# Fitting a Minibinder to SsrA-Binding Protein

A tyrosine juts from a β-strand of our target, SsrA-binding protein from a Magnetococcales bacterium, offering its ring to a four-helix minibinder.

Target: MAKKKKKPENSITENRKARFNYEIIDTYEAGIMLIGSEVKALREGKGNLDDCYGVFKDDELYLMNSYIGEYSHASVLPHEDRRTRKLLLHKRELAELKMAREREGLTLIPLRLYWKSGKVKVALGVCKGKKKHDKRDTQKDRDWQRSRHRILKQGV

Starting binder: SSDERIRKDFRPIYDIVKEKLPKLSDSELKSLFRRLMREFVKRNDLEGFTEENIDNMVQMVMQVKEFGSSSFEFQDLYFIFMAQ

Every structure and every effect on binding here is computed by a model, not measured.

That tyrosine is the target's Tyr53. At the start, binder helix 4 lies across it, the end of helix 3 meets nearby strands, and helices 1 and 2 follow the target's C-terminal tail. Each round makes substitutions in the best binder so far, the working design.

## 1. Gln59Arg/Ala83Met

If this variant were built, would it bind better than the starting design?

Prediction: Most likely, yes, and both substitutions stay. On helix 4, Met83 keeps alanine's backbone hydrogen bond to target Lys17, adds one to Lys132, and lays its longer side chain against Lys17 and Tyr22. Arg59, on helix 3, only grazes target Asn65. Methionine seems the likelier contributor, but neither is tested alone.

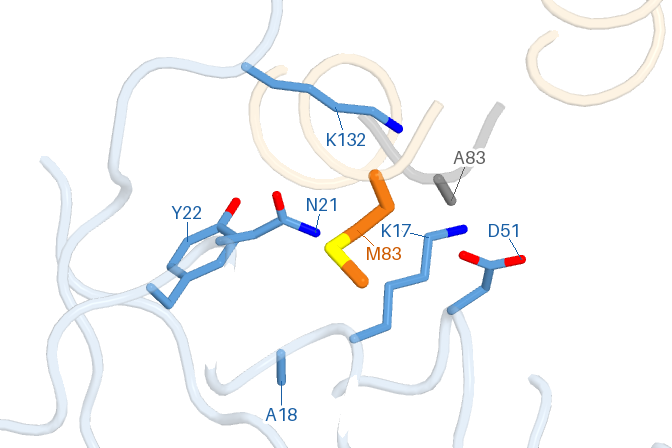
Ala83Met, with the old side chain gray, the new one orange, and target residues including Lys17, Tyr22 and Lys132 blue. Only one of the repeated predictions is pictured each time, with dashes for its possible hydrogen bonds; a bond that most other predictions lack is treated as absent in the text.

## 2. Ser31Asn

Does Ser31Asn improve, impair or maintain binding?

Prediction: It likely maintains it, so serine stays. On helix 2, asparagine turns a faint contact with target Val156 into a hydrogen bond to its backbone. A bond to the very end of a chain may be worth little.

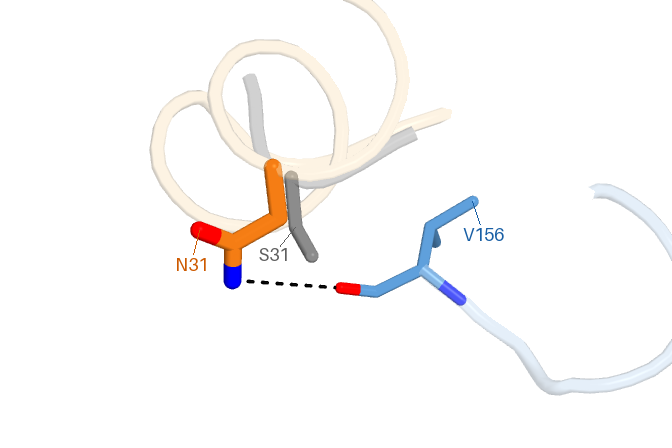
Ser31Asn beside target Val156.

## 3. Ile80Val

Does Ile80Val give the target a stronger partner?

Prediction: Yes, a stronger one, and valine is carried forward. Both side chains rest on target Tyr53 from helix 4. Valine, one carbon smaller, may let the helix settle more comfortably; nearby, binder Met83 trades target Tyr22 for Ala18.

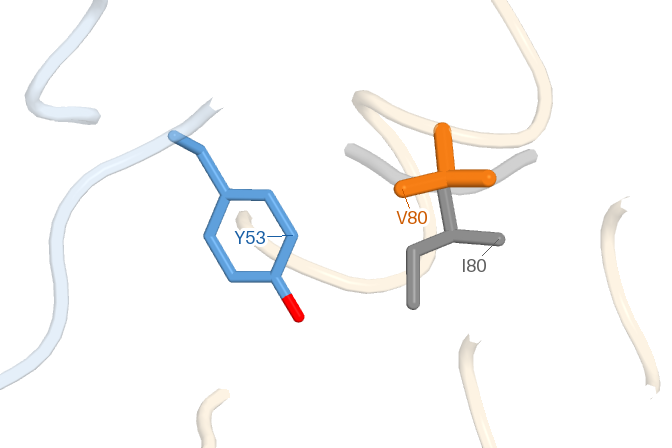
Ile80Val beside target Tyr53.

## 4. Lys8Arg

Would a Lys8Arg variant beat the working design?

Prediction: Probably not; they would be even, and lysine stays. On helix 1, where lysine has no steady partner, arginine forms a salt bridge with target Asp134 but also approaches Arg136. Attraction and repulsion may cancel.

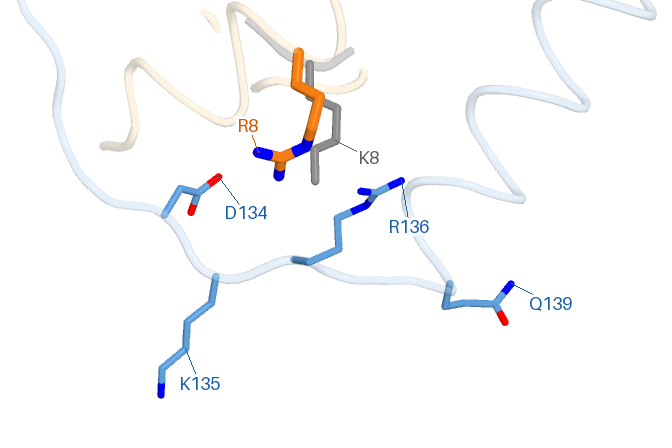
Lys8Arg with target Asp134, Lys135, Arg136 and Gln139.

## 5. Asp76Trp

What does Asp76Trp do to binding?

Prediction: It likely impairs it severely, and is dropped. On helix 4, Asp76 sits against target Tyr53 and forms a salt bridge with Arg101. With tryptophan, the binder cannot be placed reliably, plausibly because the charge is gone and a bulky ring must fit in its place.

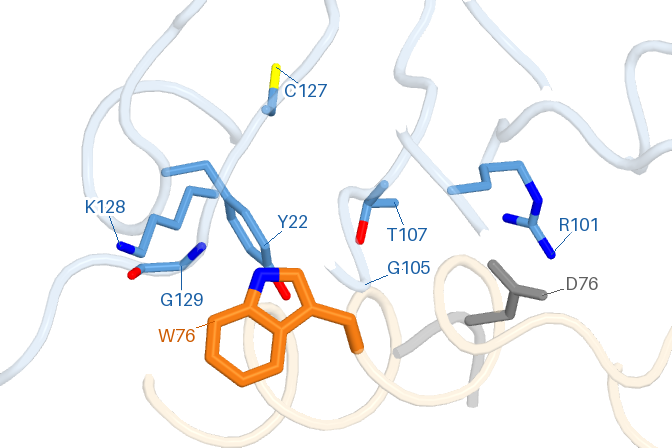
Asp76Trp laid onto the earlier design's pose, near target Tyr22, Arg101 and Thr107.

## 6. Pro12Lys/Met83Trp

Does this pair make a stronger partner for the target?

Prediction: No, an equivalent one, so neither is kept. Lys12 on helix 1 touches target Arg148, as proline does. Trp83 spreads to target Asn15 and Asp50 and hydrogen-bonds to Asp51, but binder Ser69 and Ser71 lose hydrogen bonds, perhaps offsetting that gain.

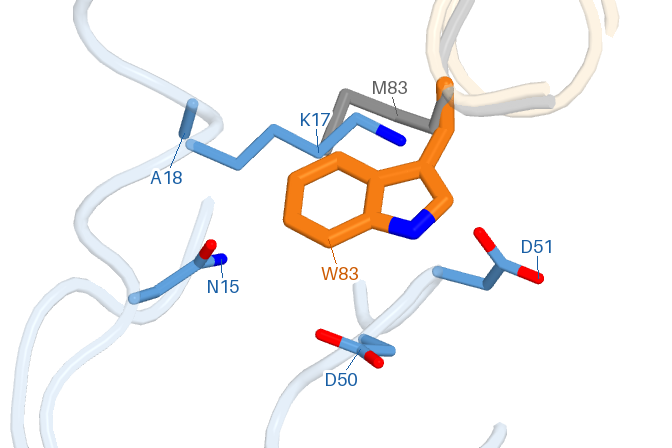
Met83Trp among target Asn15, Lys17, Ala18, Asp50 and Asp51.

## 7. Phe40Tyr

Suppose we build Phe40Tyr: does it outdo the working design?

Prediction: Probably not; it falls short, and phenylalanine stays. Either ring on helix 2 leans on target Trp144. The added hydroxyl may be awkward to accommodate, and binder Arg43 now nears the like-charged target Arg150, but the contacts offer no clear cause.

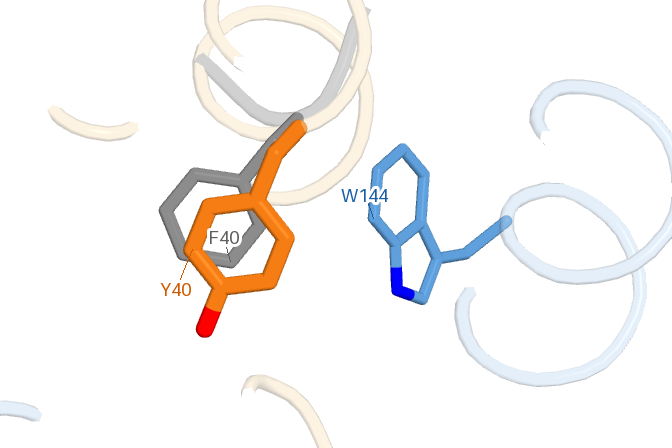
Phe40Tyr beside target Trp144.

## 8. Asp3Glu/Phe67Leu/Gln75Met

Do these substitutions help binding, harm it or leave it alone?

Prediction: They likely harm it greatly, and all are discarded. The variant has no trustworthy placement, so we reason from the working design. Asp3 on helix 1 only skims target Lys132. Phe67 on helix 3 nestles among target Val55, Lys57, Tyr62, Met64 and Thr84, while Gln75 on helix 4 hydrogen-bonds to the backbone of target Leu106. Losing the ring or that bond could be responsible.

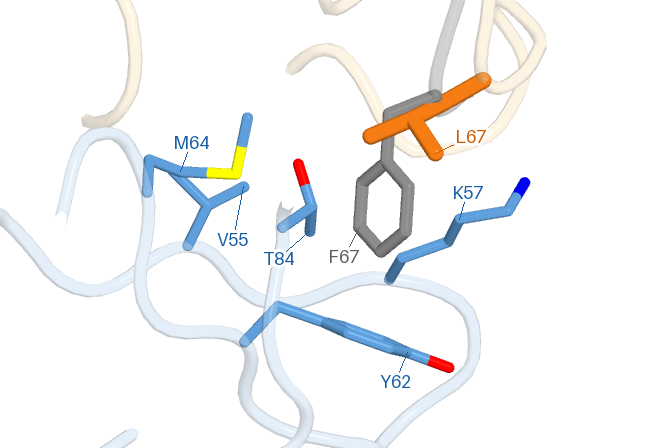
Phe67Leu with target Val55, Lys57, Tyr62, Met64 and Thr84.

## 9. Ser1Asn

Does the target find a stronger partner in Ser1Asn?

Prediction: No, an equivalent one, and serine remains. The binder's first residue brushes target His133 before, and Lys132 and Asp134 after. Such glancing contacts probably count for little.

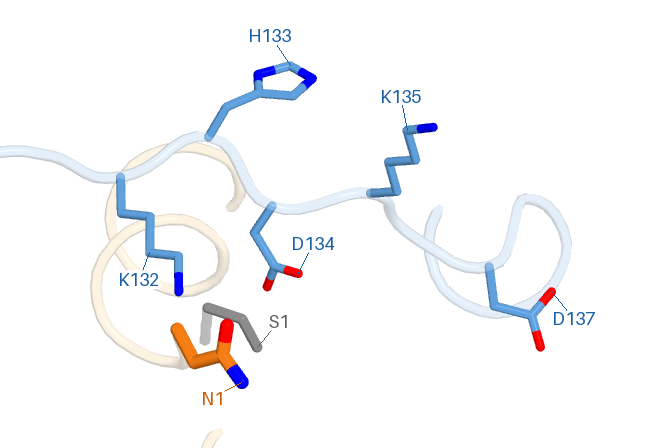
Ser1Asn near target Lys132, His133 and Asp134.

## 10. Phe79Lys

Would Phe79Lys, once built, bind better than the working design?

Prediction: Probably not; it would fall far short, so phenylalanine stays. From helix 4, Phe79 fills a largely hydrophobic patch of target Tyr22, Tyr53, Thr107 and Ile109. Lysine yields no dependable complex, presumably because it puts a charge where the ring is sheltered.

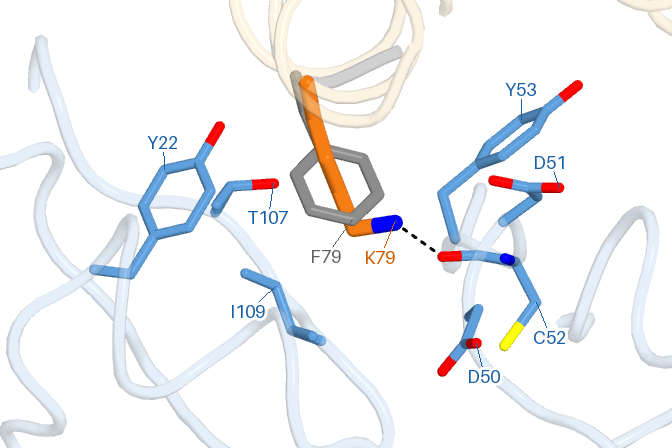
Phe79Lys with target Tyr22, Tyr53, Thr107 and Ile109.

## 11. Met60Ala

Is binding improved, impaired or maintained by Met60Ala?

Prediction: Likely improved, and alanine joins the working design. Met60 reaches from helix 3 to target Tyr53, whereas alanine makes no lasting contact. Trimming it may relieve crowding, though new hydrogen bonds from binder Arg35 and Arg43 to the target's tail could also contribute.

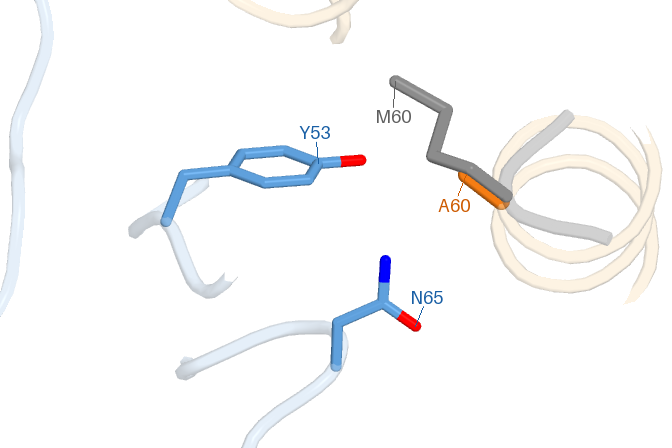
Met60Ala with target Tyr53 and Asn65.

## 12. Pro12Glu

Is the Pro12Glu variant a stronger partner?

Prediction: No, an equivalent one, so proline stays. Glutamate on helix 1 gives up proline's contact with target Arg148, and other tail contacts fade too, suggesting that they contribute little.

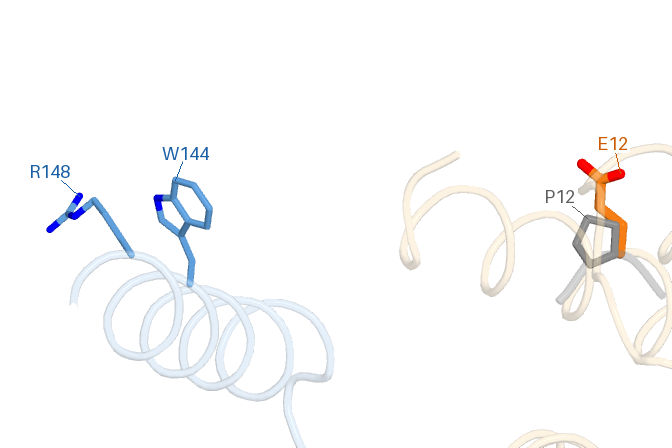
Pro12Glu near target Trp144 and Arg148.

## 13. Lys8Arg

Made in the present working design, would Lys8Arg come out ahead?

Prediction: Probably not; they would again be even, and lysine is retained. Binder Lys8 now has a salt bridge with target Asp141, which arginine exchanges for a place near Arg136. Charge pairing here seems to matter little.

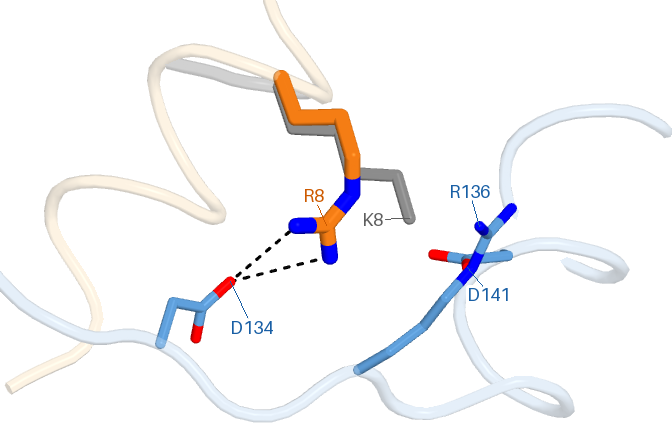
Lys8Arg with target Asp134, Arg136 and Asp141.

## 14. Leu36Ala/Ser70Glu/Gln75Glu

How does binding respond to this trio?

Prediction: It likely improves, and all are kept. Ala36 on helix 2 lets go of target Arg148 and Ile151. Loop residue Glu70, like serine, hardly meets target Phe56. Glu75 stays against target Gly105 but loses Thr107 and the bond to Leu106. These losses do not explain the gain. The binder also shifts, bringing its Phe67 and Ser69 against target Val55, which may help.

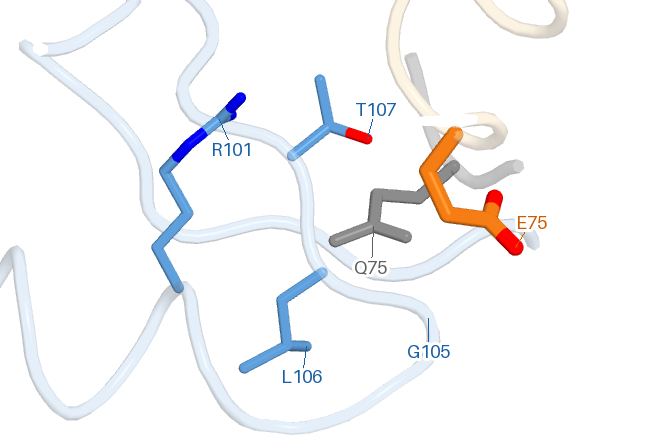
Gln75Glu with target Arg101, Gly105, Leu106 and Thr107.

## 15. Phe72Tyr

Does Phe72Tyr offer the target a stronger partner?

Prediction: No, a much weaker one, and it is set aside. Both rings touch target Tyr53 from the loop before helix 4, but the binder moves. There may be no room for the hydroxyl in the earlier arrangement, although the contacts alone do not show this.

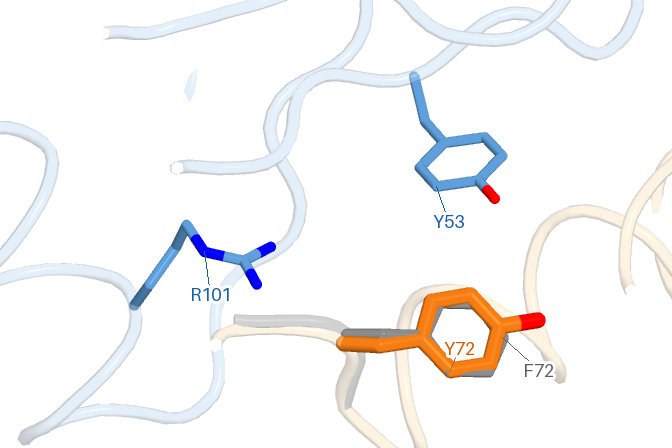
Phe72Tyr with target Tyr53 and Arg101, the old binder laid onto the new pose.

## 16. Ala36Leu/Phe67Leu/Met83Ala

If built, would this variant surpass the working design?

Prediction: Probably not; it would trail far behind, so nothing is kept. The binder shifts, and its Leu36 regains target Ile151. Leu67 misses target Val55 and Thr84, while Ala83 loses target Ala18, Asn21 and Tyr22. The smaller side chains probably leave both patches underfilled, but their effects cannot be separated.

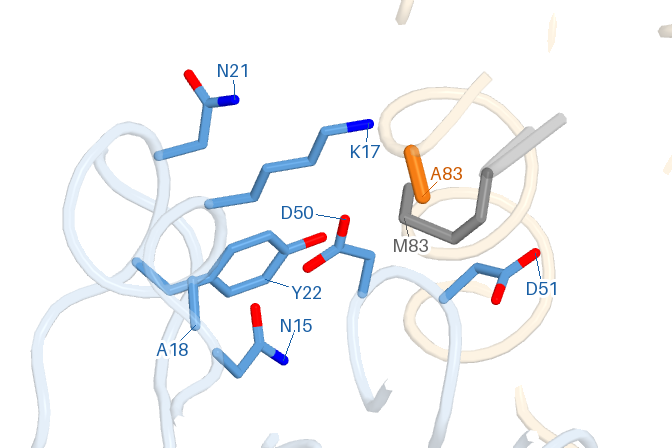
Met83Ala with target Lys17, Ala18, Asn21, Tyr22 and Asp51.

## What does this target want?

The best design comes from round 14 and is predicted to bind far better than the start. It carries Leu36Ala/Gln59Arg/Met60Ala/Ser70Glu/Gln75Glu/Ile80Val/Ala83Met.

Final binder: SSDERIRKDFRPIYDIVKEKLPKLSDSELKSLFRRAMREFVKRNDLEGFTEENIDNMVRAVMQVKEFGSESFEFEDLYFVFMMQ

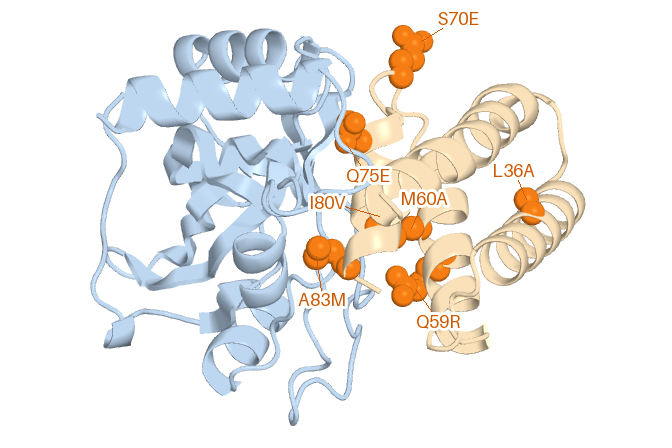
The final complex, with the target pale blue, the binder pale orange, and side chains that differ from the start as orange spheres.

The predictions favor a close but uncrowded fit around target Tyr53: phenylalanines at binder positions 72 and 79, a compact valine at 80, a small alanine at 60, and an aspartate at 76 to pair with target Arg101.

On the flanks, they favor binder Phe67 against target Val55, Tyr62 and Met64, and binder Met83 against target Lys17, Ala18 and Tyr22. Both preferences rest on combined substitutions, and tryptophan may also serve at 83. Binder Ser69 and Ser71, never varied, supply hydrogen bonds to the backbone of target Phe56.

New contacts with the target's tail bring little predicted benefit, and most tail contacts are absent from the final complex, although tyrosine at binder position 40 does carry a cost. Above all, the predictions favor avoiding a hydroxyl on the ring at 72, a bulky neutral residue at 76 and a positive charge at 79.